The binder covers a mostly helical surface of the serine/threonine-protein kinase RsbW from Actinomycetota. Acidic side chains line one stretch, alongside arginines and a hydrophobic patch of methionine, phenylalanine, valine and leucine.

Target sequence: MTLPGQTDLLGDRPDVELRLPADGAYVSVLRTLTAGLAARLDFTIDDIEDLRMAVGEACAMVLPEADPGSDLTGRFALAPGRLTVAVAVRASQPSPPDHDSFAWQVLTTLASSATVSTTEGELVVTLVMTPDLAPGA

The starting design is a three-helix minibinder of 65 residues: SNNVTLEDLYEVFKEKRKYVKKYDKGELSKNDRKILLELLKKFKEYRRIGGEPATVIVVNAVDAQ

In silico complex, binder last:
Amino acid sequence: MTLPGQTDLLGDRPDVELRLPADGAYVSVLRTLTAGLAARLDFTIDDIEDLRMAVGEACAMVLPEADPGSDLTGRFALAPGRLTVAVAVRASQPSPPDHDSFAWQVLTTLASSATVSTTEGELVVTLVMTPDLAPGA
Amino acid sequence: SNNVTLEDLYEVFKEKRKYVKKYDKGELSKNDRKILLELLKKFKEYRRIGGEPATVIVVNAVDAQ
Repeated sequence: MTLPGQTDLLGDRPDVELRLPADGAYVSVLRTLTAGLAARLDFTIDDIEDLRMAVGEACAMVLPEADPGSDLTGRFALAPGRLTVAVAVRASQPSPPDHDSFAWQVLTTLASSATVSTTEGELVVTLVMTPDLAPGA
Repeated sequence: SNNVTLEDLYEVFKEKRKYVKKYDKGELSKNDRKILLELLKKFKEYRRIGGEPATVIVVNAVDAQ
């Protein structure tokens, strides 16, 4: 009988990870960190404002679905001209995404890409911001 | 429309910033959400058409921050 090893410990981890209580009161902490990381990547003030709003709405999508006692987790990947933000909660019975919601429309308007996934009891909203790198722009 | 001037872009930016400030303070009403969403879409479209001169917008938007 083979023990499943520690292979679930990721060898590839986010550049920054933040774990917070799954409570709207902590959304501002995630938004503030996001702005700081975007500033480190030399995003314009306009793009930073857009990203702060997008992250706030991503949190608004996941927080109502969070299981009692779960955490709100932010994971960040930084690259030149690209910031990837994933916000996640433990959600055993997440609602299907509402593509007409204010939150979803903000995300898809502001982010270069946005996805929602549910995998093994975790609801994750991931957004990618690549200002000034869109084709034809 | 198909004619977007720098003044058009600046006016949309000013209105967008007003609603973004309300959003940041948690003071955005349900009607304000609809207005903000339309401003976000309009600003993105106007930037795309006009090849935005972000410098002009930043100068007028940087007042208290």

Every structure and binding outcome here is computed, not measured. Each mutant is made from the current lead, the best design so far, and compared with it.

## Mutant 1

Problem: What does Y23L, in the binder's first helix, do?

Solution: Predicted binding is far weaker. Binder Tyr23 lies against target Met53 and Glu57, hydrogen bonding to Glu57 and the Met53 backbone. Leucine has neither ring nor hydroxyl, which may explain why no reliable complex emerges.

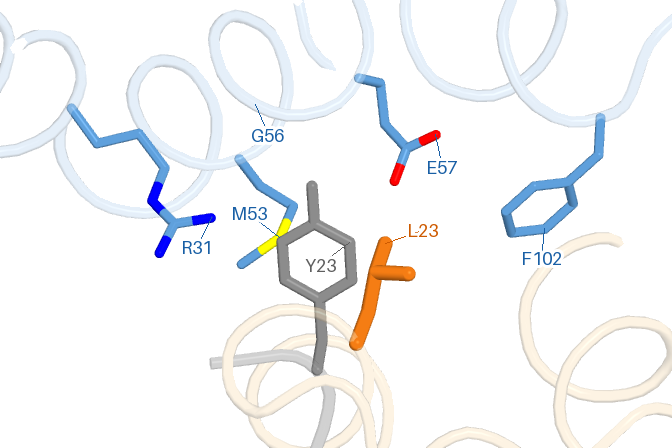
Y23L near target Met53 and Glu57, with the old side chain gray, the new one orange and target residues blue. Throughout, dashed lines are the polar contacts of just the one model drawn; the text follows the consensus of the predictions, so the two can differ.

## Mutant 2

Problem: How does R17Y+K44I fare?

Solution: It comes out far behind in the prediction, with no dependable placement. In the lead's first helix, Arg17 forms a salt bridge with target Glu49, while second-helix Lys44 only grazes target Thr109 and Leu110. Losing the bridge is a plausible cause, though neither swap is isolated.

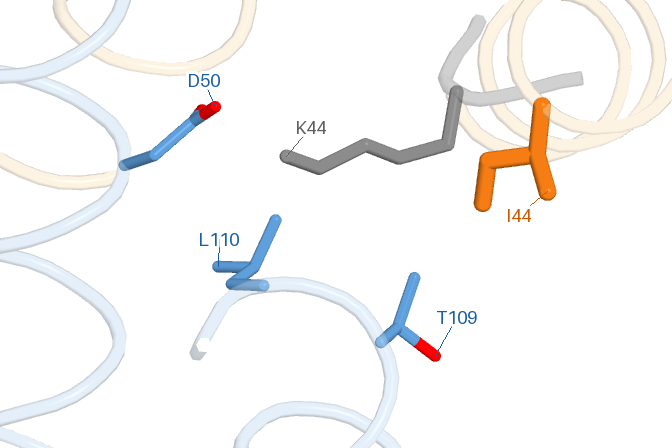
K44I, overlaid on the lead's pose, near target Asp50, Thr109 and Leu110.

## Mutant 3

Problem: What follows from Y23I+V58R?

Solution: Computed binding drops sharply, leaving the complex uncertain. Binder Val58, in the third helix, has no lasting target contact to lose. Isoleucine, like leucine, cannot supply the hydrogen bonds of binder Tyr23, probably repeating that loss.

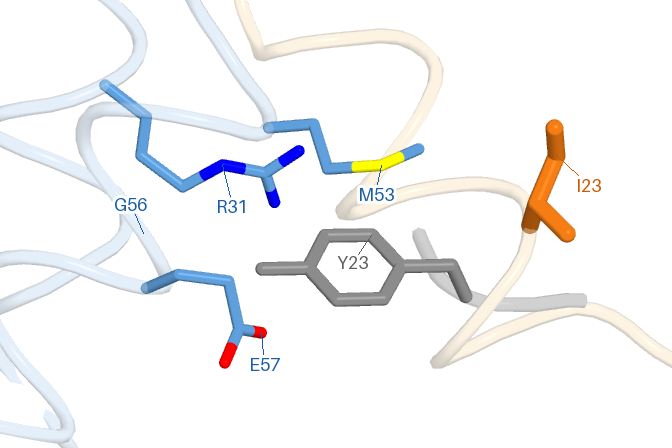
Y23I, overlaid on the lead's pose, near target Met53 and Glu57.

## Mutant 4

Problem: What is the effect of D24W+L37Y?

Solution: The pair is predicted to weaken binding greatly, and cannot be reliably positioned. The binder's first-helix Asp24 forms salt bridges with target Arg31 and Arg52; its second-helix Leu37 rests on target Phe102, Gln105 and Val106. Lost charge, added bulk or both could be responsible.

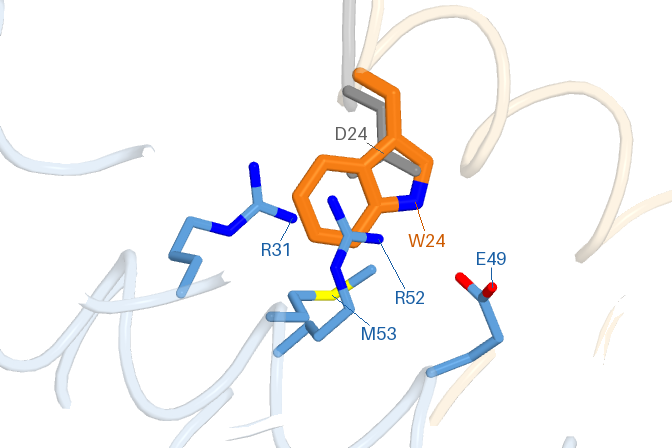
D24W, overlaid on the lead's pose, near target Arg31 and Arg52.

## Mutant 5

Problem: How does the second-helix swap L36W compare?

Solution: This mutant is predicted to bind much more weakly. Binder Leu36 nestles against target Met53. Tryptophan is also hydrophobic but may be too large here, although there is no trustworthy structure to confirm crowding.

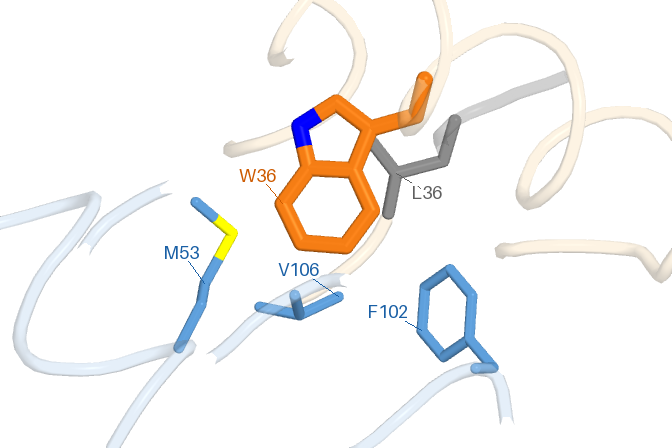
L36W near target Met53, Phe102 and Val106.

## Mutant 6

Problem: What happens with L37Y+K44I?

Solution: Predicted binding is much weaker, and the new contacts are uncertain. Binder Leu37 sits on the hydrophobic patch while Lys44 is peripheral, suggesting a poorly fitting tyrosine. However, both swaps appear in earlier losing pairs, so either could contribute.

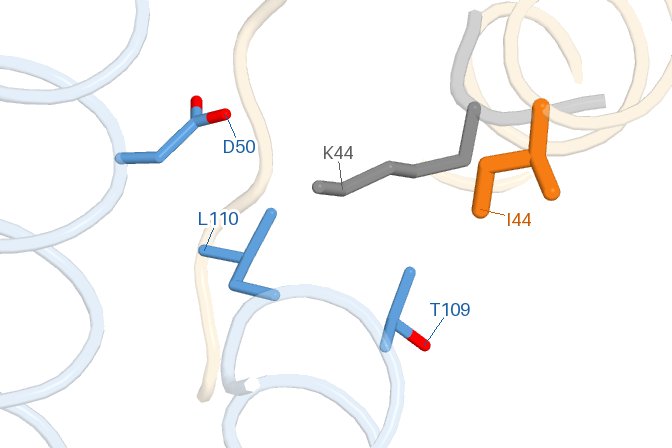
K44I, overlaid on the lead's pose, beside target Thr109 and Leu110.

## Mutant 7

Problem: Where does Y23F+K41R land?

Solution: It comes out behind in the prediction, without a settled position. The binder's second-helix Lys41 only brushes target Gln105 and Thr109. Phenylalanine keeps the ring of binder Tyr23 but lacks its hydroxyl. The setback is milder than with leucine or isoleucine, hinting that both features matter.

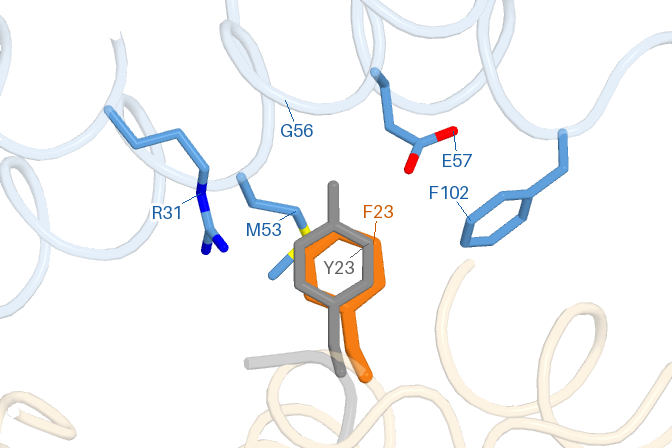
Y23F near target Met53, Glu57 and Phe102.

## Mutant 8

Problem: What does V20I+R33F do?

Solution: Computed binding goes down steeply. The binder's first-helix Val20 touches target Met53, and its second-helix Arg33 leans on target Phe102. Both replacements could suit such hydrophobic partners, and without a credible complex the loss remains unexplained.

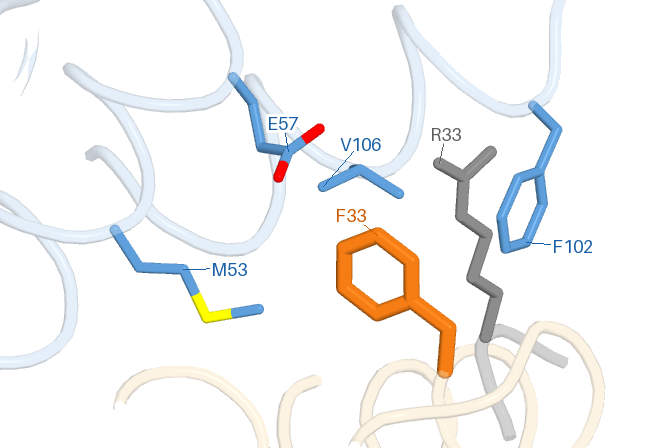
R33F near target Met53, Phe102 and Val106.

## Mutant 9

Problem: How does R47K, in the second helix, fare?

Solution: It is predicted to bind more tightly and becomes the current lead. Binder Arg47 forms a salt bridge with target Asp47, whereas lysine, still positive, only skims target Asp46. These contacts do not explain the gain.

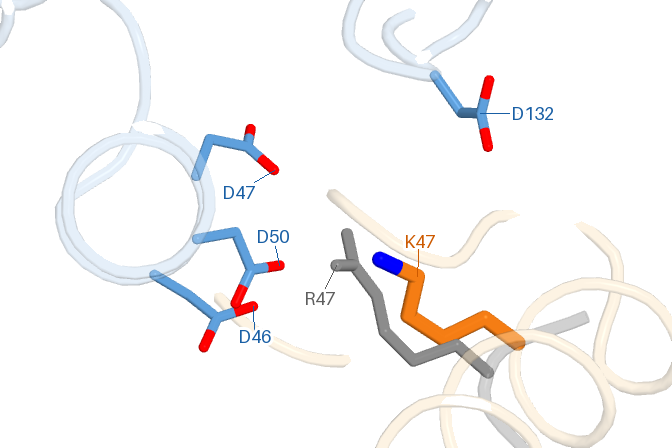
R47K near target Asp46, Asp47 and Asp50.

## Mutant 10

Problem: What does R33D+L37Y do to this lead?

Solution: Predicted binding is far weaker, with no clear bound arrangement. Binder Arg33 lies along target Phe102, and binder Leu37 against target Gln105 and Val106. Tyrosine at 37 again accompanies a large loss, though the short, charged aspartate may also suit Phe102 poorly.

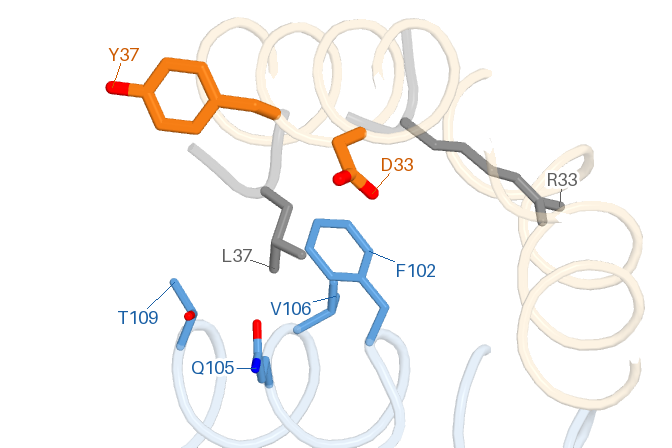
R33D+L37Y near target Phe102, Gln105 and Val106.

## Mutant 11

Problem: What about R33Q alone?

Solution: Computed binding is about unchanged, so the lead stays. Glutamine keeps the contact with target Phe102, which binder loop residue Leu28 now also rests against. Positive charge therefore seems dispensable at binder position 33.

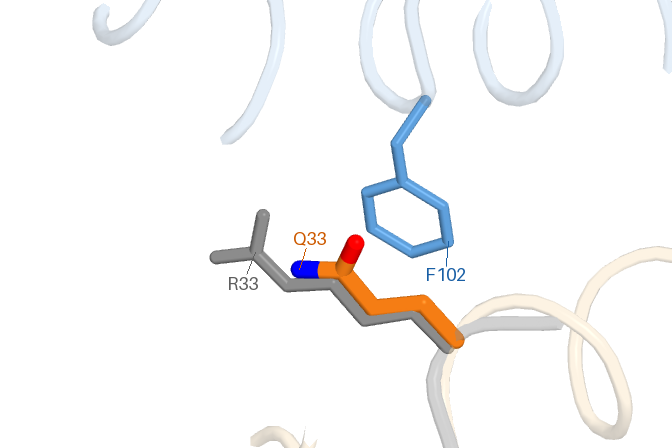
R33Q beside target Phe102.

## Mutant 12

Problem: How does K47H compare?

Solution: The swap is predicted to weaken binding. Binder Lys47 just reaches target Asp46, while histidine makes no consistent contact. Being shorter and mostly uncharged, it probably complements this acidic stretch less well.

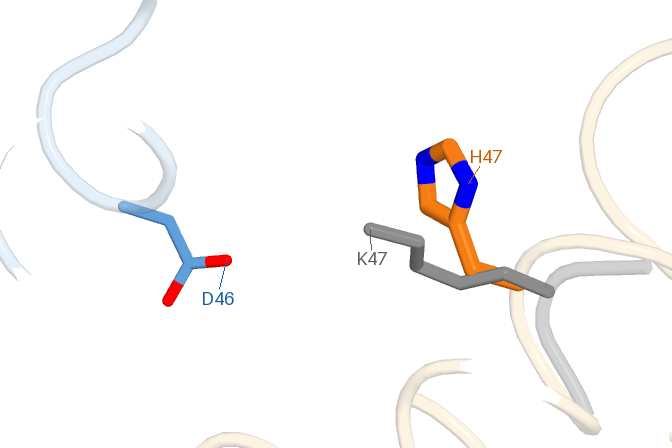
K47H near target Asp46.

## Mutant 13

Problem: What follows from L37H+K47T?

Solution: It falls far behind in the prediction, its placement unresolved. Polar histidine replaces the binder leucine facing target Gln105 and Val106, and threonine removes the positive charge near target Asp46. Either could hurt.

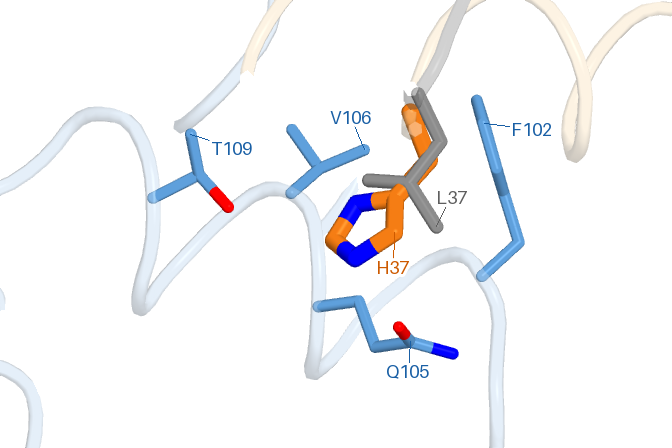
L37H, overlaid on the lead's pose, near target Gln105 and Val106.

## Mutant 14

Problem: What happens with R17H+L37F?

Solution: Computed binding is greatly reduced, and no convincing complex results. Histidine is unlikely to preserve binder Arg17's salt bridge to target Glu49. Phenylalanine keeps binder position 37 hydrophobic, but its ring may crowd target Gln105 and Val106.

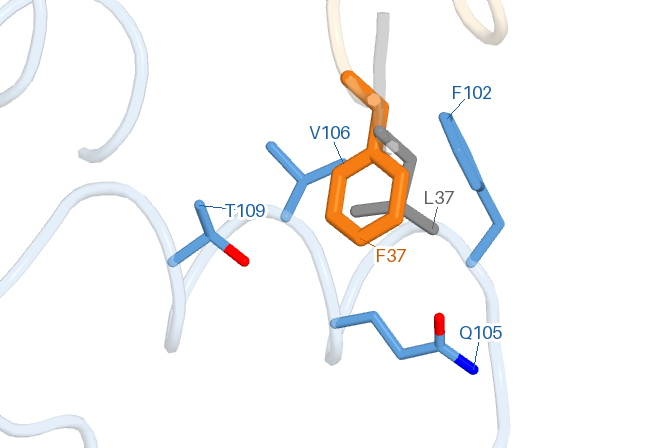
L37F near target Phe102, Gln105 and Val106.

## Mutant 15

Problem: What is the effect of V20M?

Solution: Predicted binding holds roughly level, and the swap is not kept. Methionine retains binder Val20's contact with target Met53 and also reaches target Glu49. There appears to be room for a longer, flexible side chain, without evident benefit.

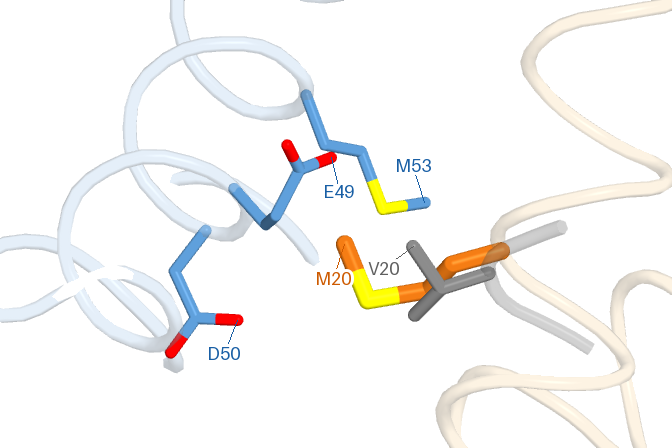
V20M near target Glu49, Asp50 and Met53.

## Mutant 16

Problem: How does R17W+L28F fare?

Solution: It is predicted to bind far more weakly, with uncertain geometry. Binder Leu28 only grazes target Phe102, while binder Arg17 pairs with target Glu49. Every mutant replacing Arg17 loses heavily, suggesting its charge matters, though each carries another swap.

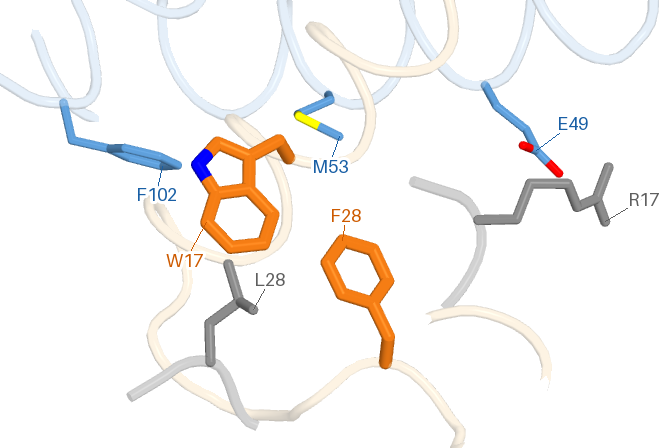
R17W+L28F, overlaid on the lead's pose, near target Glu49 and Phe102.

## Mutant 17

Problem: Where does D24Y+L28A land?

Solution: Computed binding goes down. Tyrosine trades binder Asp24's salt bridges for glancing contact with target Arg31, Arg52 and Met53, and alanine loses touch with target Phe102. Binder Tyr23 gains contact with Phe102, but binder Lys16 loses its bridge to target Asp46. Lost charge pairing may explain the decline.

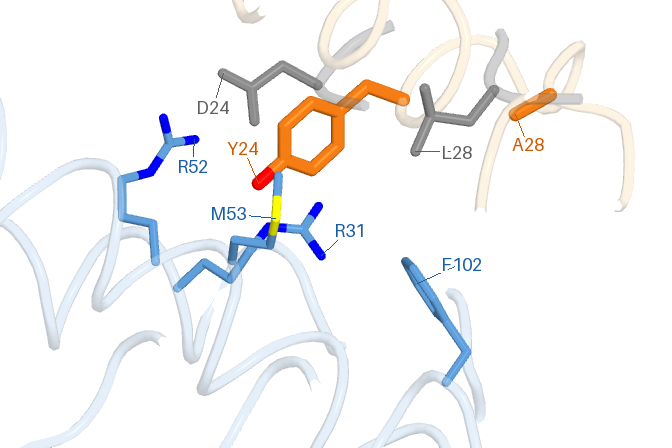
D24Y+L28A near target Arg31, Arg52 and Phe102.

## Mutant 18

Problem: What does L37I+G50L do?

Solution: Predicted binding is far stronger, making this the current lead. Binder Ile37 keeps leucine's contacts with target Gln105 and Val106 and adds Phe102. Binder position 50 makes no regular target contact either way, but leucine may stabilize the second helix better than glycine. Elsewhere, binder Tyr23 meets target Phe102 and binder Val59 meets target Asp46, which loses its bridge to binder Lys16. Neither swap can be credited alone.

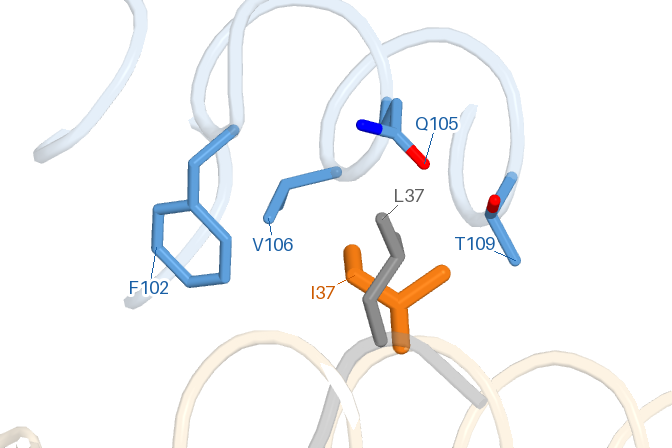
L37I near target Phe102, Gln105 and Val106.

## Mutant 19

Problem: How does K16E+L28A compare?

Solution: It comes out far behind in the prediction. The binder's first-helix Lys16 forms a salt bridge with target Asp50; glutamate instead brings like charges together. Alanine also gives up binder Leu28's packing against target Phe102. Repulsion and lost packing may both contribute.

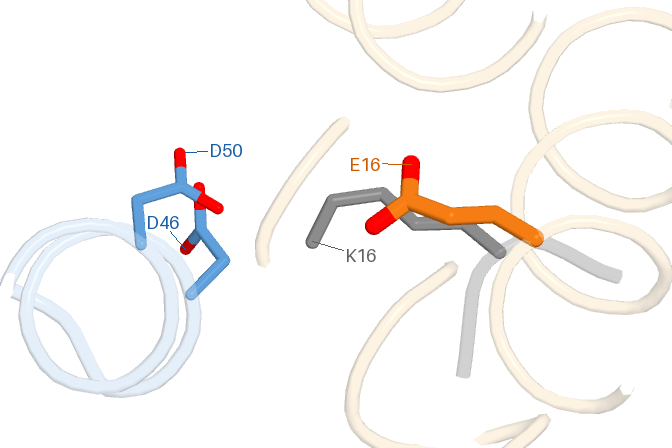
K16E near target Asp46 and Asp50.

## What this target wants

The best design overall carries L37I+R47K+G50L and is predicted to bind far more tightly than the start, with a confidently modelled interface: SNNVTLEDLYEVFKEKRKYVKKYDKGELSKNDRKILIELLKKFKEYKRILGEPATVIVVNAVDAQ

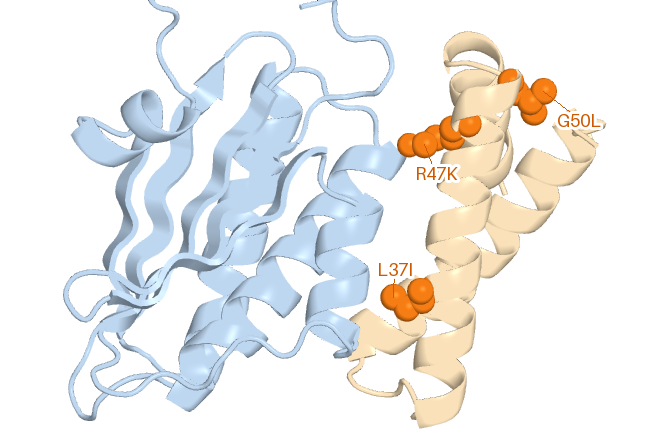
The final complex, with the target pale blue, the binder pale orange and side chains differing from the start as orange spheres.

The predictions favor complementary charges. In the final complex, binder Lys16, Arg17 and Lys47 pair with the target's acidic stretch of Asp46, Asp47, Glu49 and Asp50, while binder Asp24 pairs with target Arg31 and Arg52.

They also favor tyrosine at binder position 23, hydrogen bonded to target Glu57, and moderately sized aliphatic side chains on the hydrophobic patch. Binder Val20, Leu36 and Leu40 surround target Met53, and binder Ile37, favored together with Leu50, covers target Phe102 and Val106. The binder tolerates methionine at 20 and glutamine at 33.

The predictions argue against replacing binder Tyr23, or placing tryptophan at 36 or histidine at 47. Less certainly, because the evidence comes from paired swaps, they disfavor rings at 37, alanine at 28, and removing or reversing the charges at 16, 17 and 24.